# An antibody Fv against the DUF2917 family protein from Aquitalea

An arginine on a loop is the most distinctive residue of this site: a positive charge set beside a mostly greasy patch of strands. The target is a DUF2917 family protein from the bacterium Aquitalea, and the binder is an antibody Fv, with its heavy chain written HC and its light chain LC. Everything here is computed, not measured: the structures are models, and a model's view of each interface sets the predicted ranking.

Target sequence: MSTLILRQGEVMRLSGQLPLSLQVAQGRIWISYCGQDVILRRGDCWQPGQARGEILLLEAMNGPAALELQLTGQHAPLRLASCN

Starting Fv, the first incumbent: VH: QVQLVQSGGEVKKPGASVKVSCKASGYDFLVYPISWVRQAPGQGLEWMGWIMPLLSNTNYEQKFQGRVTMTTDTSTGTAYMELRSLTSDDTAVYYCARAHDGEVVLDGHNAMDVWGQGTTVTVSS VL: DIQLTQSPDSLAVSLGERATINCKSSQSLLIWYNGKDGLAWYQQKPGQPPKLLIYWASTRESGVPDRFSGSGSGTDFTLTISSLQAEDVAVYYCQQYDGSPLTFGGGTKVDIK

Folding the sequences together gives this model.
């Protein structure tokens, strides 16, 4: 598990081998993935679908947020970049 | 202006505890780790651990596990480091530092861009 | 733990000449999520806190003079001061932030010859 912090209003781009799951540990997150948008709150869990090669966008809403990421196995090339 | 201001120097006896404060200003205190680093006289820098204010989670260097407690008061933007069971080997300047390097904040692995002025702790019998 | 070994321990360089400081890591510092090396360089003058000079191995912190540069990758890193100035007399530390615990090199003292 890795802990990712998003600053208030920070948009983050995840690409490559996306996480197996993410859970909101603190705050509120907008997720955009495969043309669908969802808002997650503290305690909510989310998993990507079967679509490969898609970009996951995250935005911290109404304050900073903390996410716990469950990463894939060894040598899984997940890339993270702040878009702001 | 980003600034970390630490509490004043202290003289302690062996076996006592010390609690150093670090008041942050000029940035969002919640979203950057605060690392604590010490430097014994004439020696190099030694990382003690960090605290992530948003979650209050910590990561302590193994040498200090069980003797150190790092906390924050988010209402005042202040970080604290308490070191217990002091010995003369704990005589050092103690620094707080903000972990920030323009990249994502992931697992507290960042460079330390702003440092406090240091707090001298002297442990003598 | 990731061990950082700096060399030399001390260095005397004439004003205007090049100073070169090396830092060697016991393992690669390449960070998985961005492909950059998690290595920083700090300058510390007597009675002062450390000051960040370089992060991500080669990125200069804002306000740091152009004469400071960082280079290297993987396990071998270098801080170069291209034309030493009097105000550059200090101790220089490398620090890795690829792995926990975060660790520092032992320091290199730079003096004017």

Residues are numbered sequentially along each chain, not by an antibody scheme. The arginine is target R7. In the starting model, HC Y32 hydrogen-bonds to it and lies against it. Around it, HC V31, M52, L54 and L55 cover target residues I5, P64, A65, A66 and the carbon portion of Q26, along with A25. The HC CDR3 loop runs beside a target strand, with backbone-to-backbone hydrogen bonds from V105 to I5 and from D107 to T3. LC Y33 makes the same kind of bond to L80. Each variant below is compared with the incumbent, the best design so far.

## 1. HC L106F + D107N + D113G + LC W32S

Three mutations fall in HC CDR3 and one in LC CDR1. L106 rests on target L4. D107 hydrogen-bonds to S2 and to the backbone of T3, besides its backbone pairing with T3. D113 has no contact with the target. LC W32 covers L71, L78 and L80, and its backbone hydrogen-bonds to R79.

The variant ranks higher than the incumbent in the prediction and replaces it, so all four mutations carry forward. F106 now reaches S2, T3, L4 and L80, while N107 keeps every contact of the aspartate. S32 gives up the tryptophan's greasy contacts but keeps the backbone bond to R79. A likely reason is that the larger aromatic ring at 106 covers more nonpolar surface, though the four mutations are not separated.

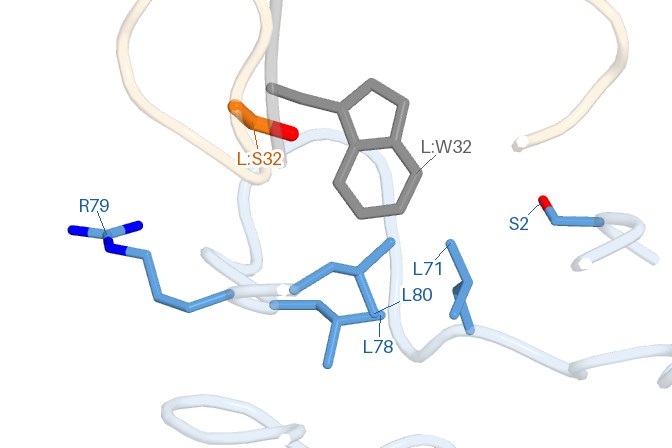
LC W32S, with the old side chain in gray, the new one in orange and target residues S2, L71, L78, R79 and L80 in blue. The close-ups each come from a single predicted structure, whose polar contacts are dashed; a bond that most other predictions lack is treated as absent in the text.

## 2. HC L30F + L54R

L30, in HC CDR1, sits against target P64. L54, in CDR2, has a broader role, covering I5, Q26, P64, A65 and A66.

This variant ranks far lower, and the incumbent stays. The model does not settle on a reliable placement, so there are no new contacts to interpret. Arginine at 54 probably puts a charge where the surroundings are largely nonpolar, but L30F may contribute too.

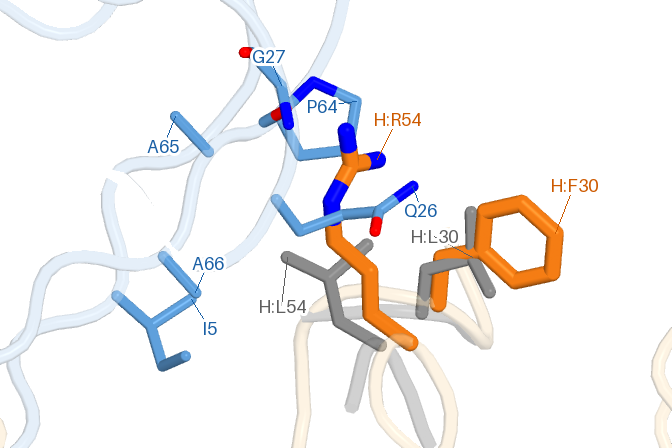
HC L54R and L30F laid onto the earlier design's pose, near target residues I5, Q26, P64, A65 and A66.

## 3. HC L30I + L55F + F106T + LC Y33R

L30 again touches P64, and L55 lies on A25 and A66. F106 covers S2, T3, L4 and L80. LC Y33 pairs with L80 through its backbone and also rests its side chain there.

Far below the incumbent is where the prediction places this variant, and none of its mutations is kept. Its binding pose is too uncertain to read contact by contact. The small, partly polar threonine likely covers L4 and L80 less well than phenylalanine, and the arginine brings charge to L80; their separate costs are unknown.

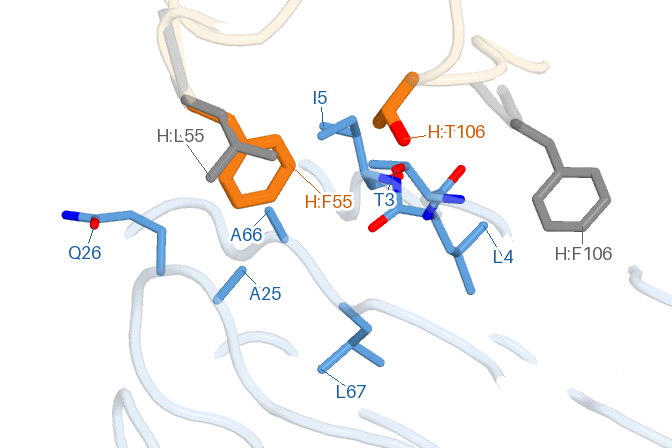
HC F106T and L55F laid onto the earlier design's pose, near target residues T3, L4, I5, A25 and A66.

## 4. HC L30A + V31L + N107Q + LC Y33M

Before the change, L30 meets P64, and V31 fills in against I5, R7 and P64. N107 bonds to S2 and to T3, while LC Y33 pairs with L80.

The predicted rank drops a long way, leaving the incumbent in place. A30 touches nothing on the target, and L31 keeps R7 and P64 but loses I5. Q107 retains its backbone pairing with T3 but loses the bond to S2. M33 lies on S2, L71 and L80 without the backbone bond. Unchanged L54 also loses I5, A65 and A66. The shared loss of hydrogen bonds and greasy contact plausibly explains the fall, without identifying a main culprit.

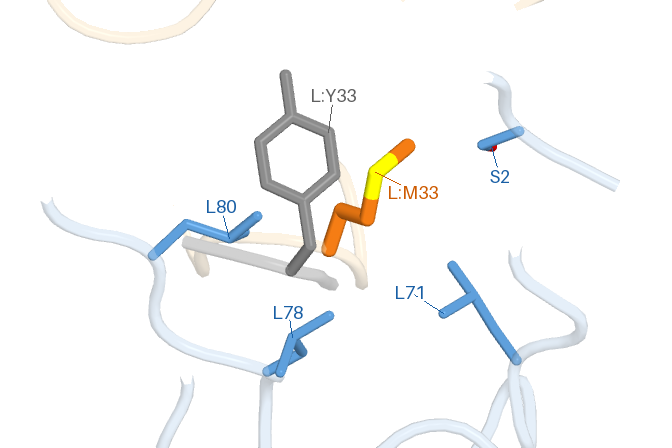
LC Y33M, with the old binder laid onto the new pose, near target residues S2, L71, L78 and L80.

## 5. HC V31I + V105F

Both positions carry valine. V31 touches I5, R7 and P64; V105 pairs with I5 by backbone and covers it with its side chain.

The variant ranks lower, by a plain rather than a large margin, and the incumbent is retained. I31 holds all the old contacts, and F105 adds R7 to its own. Around R7 the bonds are reshuffled: D101 gains a salt bridge and the G102 backbone a hydrogen bond, while Y32 and the E103 backbone lose theirs. Perhaps the bulk of phenylalanine suits this spot poorly, but the contacts alone do not explain the result.

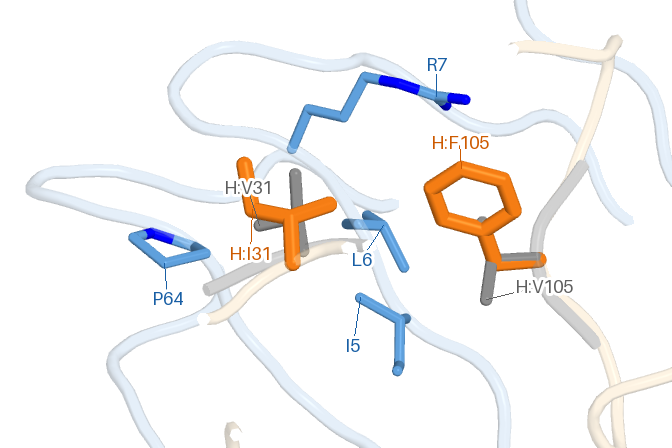
HC V105F and V31I, near target residues I5, L6, R7 and P64.

## 6. HC E103Q + F106V + N107S + LC Y33T

The E103 backbone hydrogen-bonds to R7. F106 spans S2, T3, L4 and L80, N107 holds S2 and T3, and LC Y33 pairs with L80.

Again the variant ranks far lower, and the incumbent is unchanged. The predicted pose is not dependable enough to yield contacts. Valine and threonine are both smaller than the aromatic residues they replace, so lost nonpolar coverage is a reasonable suspicion, with the other two mutations clouding the picture.

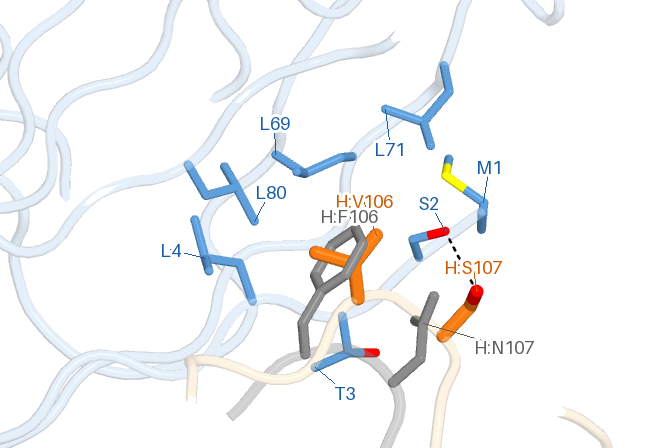
HC F106V and N107S, near target residues S2, T3, L4, L69, L71 and L80.

## 7. HC D101E + F106R + LC S32T + Y33R

D101 has only marginal contact with R7. F106 covers its greasy patch with L4 and L80, the LC S32 backbone bonds to R79, and Y33 pairs with L80.

A large drop in predicted rank follows, so nothing here is adopted. The model offers no trustworthy arrangement of the new residues. Two arginines now replace aromatic side chains beside nonpolar L80, and burying charge there is probably costly; the variant cannot say which of them matters more.

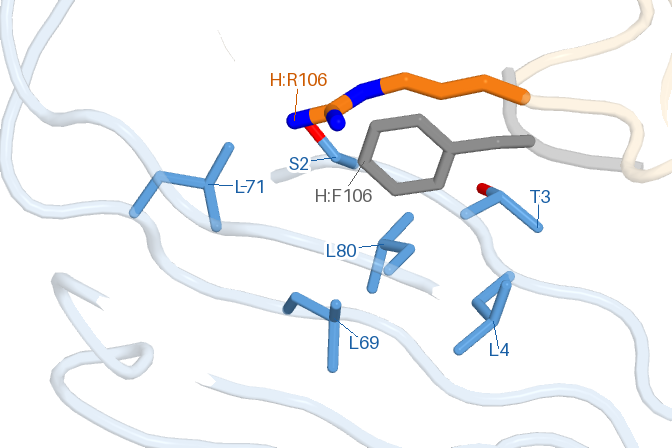
HC F106R laid onto the earlier design's pose, near target residues S2, T3, L4, L69, L71 and L80.

## 8. HC V31P + Y32N + L54D + LC Y33L

V31 contacts I5, R7 and P64, and its neighbor Y32 hydrogen-bonds to R7. L54 covers I5, Q26, P64, A65 and A66. LC Y33 both pairs with L80 and lies against it.

The incumbent survives, with this variant ranked far beneath it. No placement is predicted with confidence, so the fate of each contact is unknown. Aspartate at 54, like any charged residue, is a likely poor match for the alanines and isoleucine there, although three other mutations accompany it.

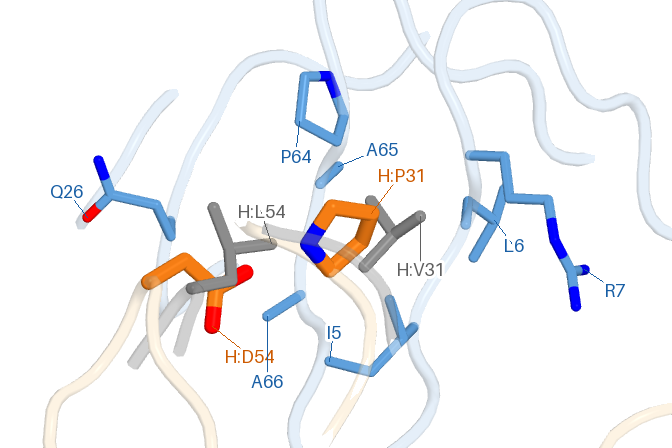
HC L54D and V31P laid onto the earlier design's pose, near target residues I5, R7, Q26, P64, A65 and A66.

## 9. HC V31E + L55S + D101Q + LC S32V

V31 touches I5, R7 and P64, while L55 covers A25 and A66. D101 is only loosely near R7, and the LC S32 backbone bonds to R79.

By prediction the variant ranks far lower, and the incumbent holds. E31 keeps only P64; despite its negative charge, it shows no contact with R7. S55 has just a faint brush with A66, and Q101 stays marginal to R7. V32 loses the bond to R79, leaving slight contact with A76, L78 and R79. Putting polar side chains at 31 and 55 likely strips nonpolar cover from the site.

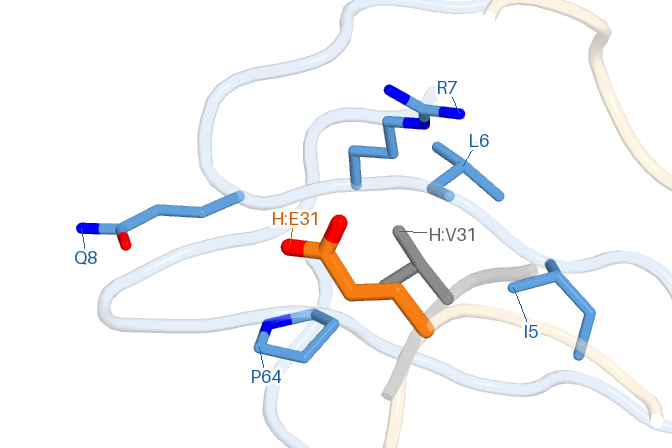
HC V31E, near target residues I5, L6, R7, Q8 and P64.

## 10. HC M52L + A99G

M52, in CDR2, rests on I5. A99, at the start of CDR3, does not touch the target.

The two designs rank about level, so the incumbent remains and neither mutation is carried on. L52 has only slight contact with T3, and G99 still touches nothing. At R7, a bond from the D101 backbone appears as the one from Y32 disappears. Leucine and methionine are both nonpolar, which may be why the swap changes so little.

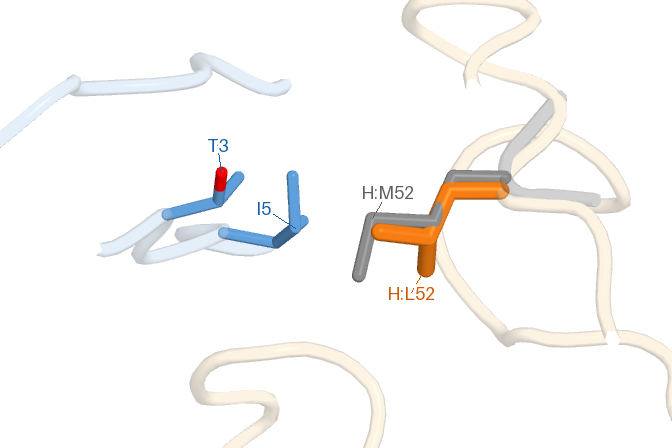
HC M52L, near target residues T3 and I5.

## 11. HC Y32N + S56G + H100T + V105I

Y32 bonds to R7 and lies against it. S56 and H100 have no target contact. V105 pairs with I5 and covers it.

This variant ranks higher and becomes the incumbent, carrying all four mutations forward. N32 no longer touches the target, so the tyrosine's bond to R7 is gone. I105 keeps both of its predecessor's contacts with I5, and unchanged M52 now reaches T3. Isoleucine is a slightly larger nonpolar match for I5, which may help, but the contacts do not fully account for the gain.

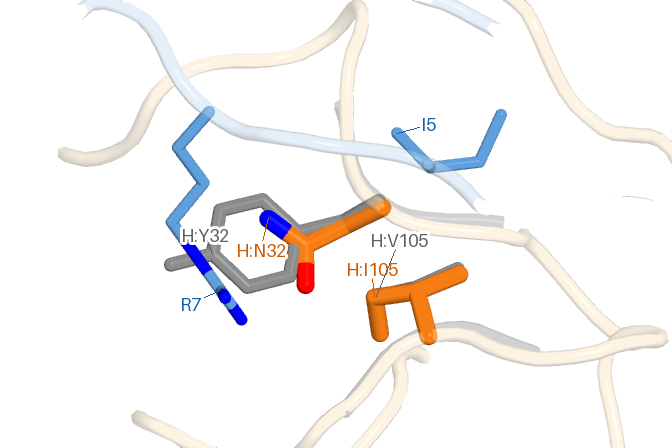
HC V105I and Y32N, near target residues I5 and R7.

## 12. HC L55M + N107Y + LC Y33A + G35D

L55 covers A25 and A66, N107 bonds to S2 and T3, and LC Y33 pairs with L80. LC G35 is only just within reach of R79.

The result is a far lower predicted rank, and the incumbent keeps its place. With no reliable pose, the new contacts cannot be described. Alanine at 33 removes an aromatic side chain from L80 and tyrosine at 107 is much bulkier than asparagine; either could contribute.

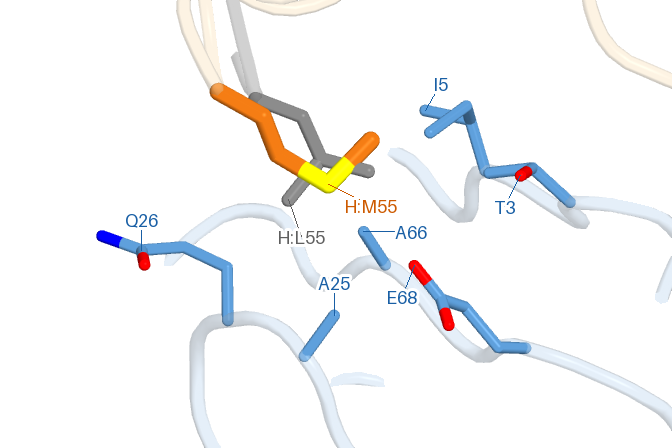
HC L55M, near target residues T3, I5, A25, Q26, A66 and E68.

## 13. HC L54I + L55M + F106R + N107D

L54 touches I5, Q26, P64, A65 and A66, and L55 covers A25 and A66. F106 spans S2, T3, L4 and L80, next to N107 with its bonds to S2 and T3.

Ranked far lower, the variant leaves the incumbent standing. I54 preserves every contact of the leucine, but M55 is only marginally close to T3, A25 and A66. R106 loses L4 and L80, and D107 is left with faint contact to M1 and T3. Nearby, I105 loses its backbone pairing with I5, the E103 backbone loses R7, and V104 shifts from M12 to L80. The charge of R106 probably fits this greasy patch badly; aspartate at 107 made good contacts in the starting design, so it is not an obvious cause by itself.

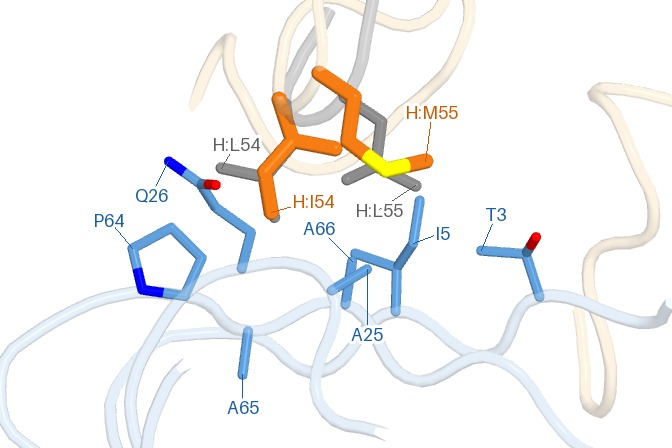
HC L54I and L55M, near target residues T3, I5, A25, Q26, P64, A65 and A66.

## 14. HC I105F + LC Y33G

I105 pairs with I5 and covers it, as LC Y33 does with L80 on the other side of the interface.

The variant falls far below the incumbent, which stays as it is. F105 preserves both contacts with I5. G33, however, loses L80 altogether and only grazes P77 and R79. Having no side chain to cover L80 is the likelier problem, though F105 is not cleared.

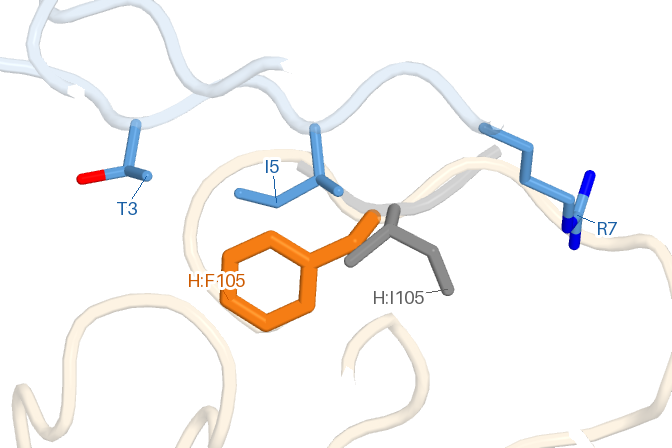
HC I105F, near target residues T3, I5 and R7.

## 15. LC I31V + D98H

I31 is in LC CDR1 and D98 in LC CDR3. Neither touches the target.

Here the variant ranks higher, and both mutations enter the new incumbent. V31 and H98 make no target contact either, so the contacts do not explain the gain.

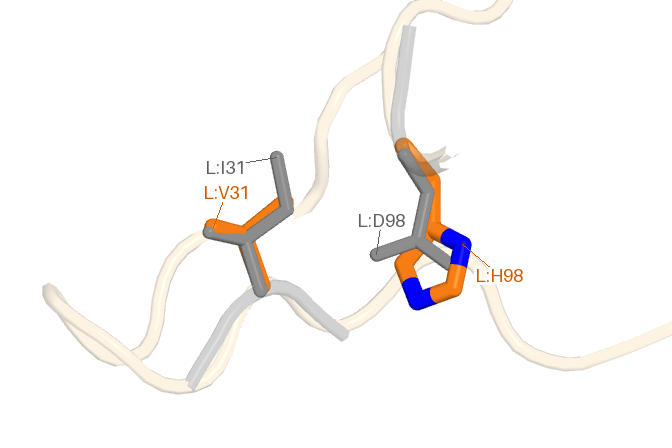
LC I31V and D98H, with no target residue close enough to be drawn.

## The best design and what this target wants

The variant with LC I31V + D98H is the overall best. It also carries the mutations from variants 1 and 11, and its predicted rank is far above that of the starting Fv.

Best Fv: VH: QVQLVQSGGEVKKPGASVKVSCKASGYDFLVNPISWVRQAPGQGLEWMGWIMPLLGNTNYEQKFQGRVTMTTDTSTGTAYMELRSLTSDDTAVYYCARATDGEVIFNGHNAMGVWGQGTTVTVSS VL: DIQLTQSPDSLAVSLGERATINCKSSQSLLVSYNGKDGLAWYQQKPGQPPKLLIYWASTRESGVPDRFSGSGSGTDFTLTISSLQAEDVAVYYCQQYHGSPLTFGGGTKVDIK

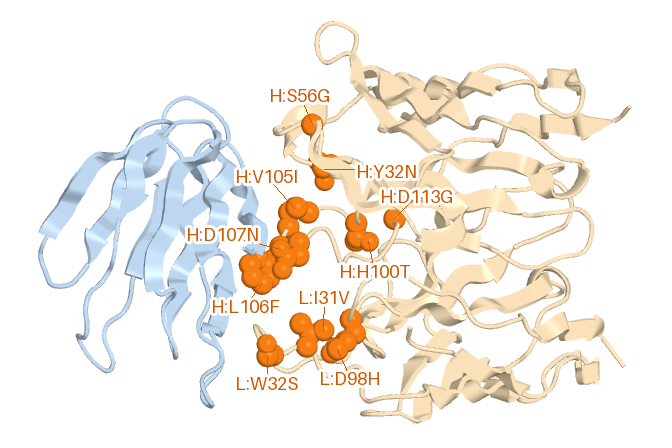
The whole final complex, with the target in pale blue, the binder in pale orange and the side chains that differ from the start as orange spheres.

The predictions favor a binder that pairs with the target's strands by backbone and covers the greasy surface between them. HC 105 and HC 107 supply the pairing to I5 and T3, and LC 33 supplies it to L80.

At HC 105, a branched nonpolar residue works: valine serves and isoleucine sits in the best design, while both phenylalanine variants rank lower. HC 106 favors phenylalanine over L4 and L80; threonine, valine and arginine all appear in much weaker variants. At HC 107, asparagine bonds to S2 and T3. Aspartate can make the same contacts, but glutamine, serine and tyrosine appear only in variants that rank far lower.

HC 31, 54 and 55 call for compact nonpolar side chains against I5, P64 and the alanines. Valine at 31 and leucine at 54 and 55 are the safest choices. Isoleucine can keep the contacts at 31 and 54, but its variants still rank lower. HC 52 is more forgiving, with methionine and leucine about level.

On the light chain, tyrosine at 33 is the residue to keep: every variant that replaces it ranks far lower, though always with other mutations present. Serine at 32 is enough to hold R79 through its backbone.

R7 can be held by the E103 backbone, without a tyrosine at HC 32. What to avoid is charge at HC 54, HC 106 or LC 33, and polar replacements at HC 31 and 55. Because most mutations are tried in combination, these are predicted preferences rather than isolated effects.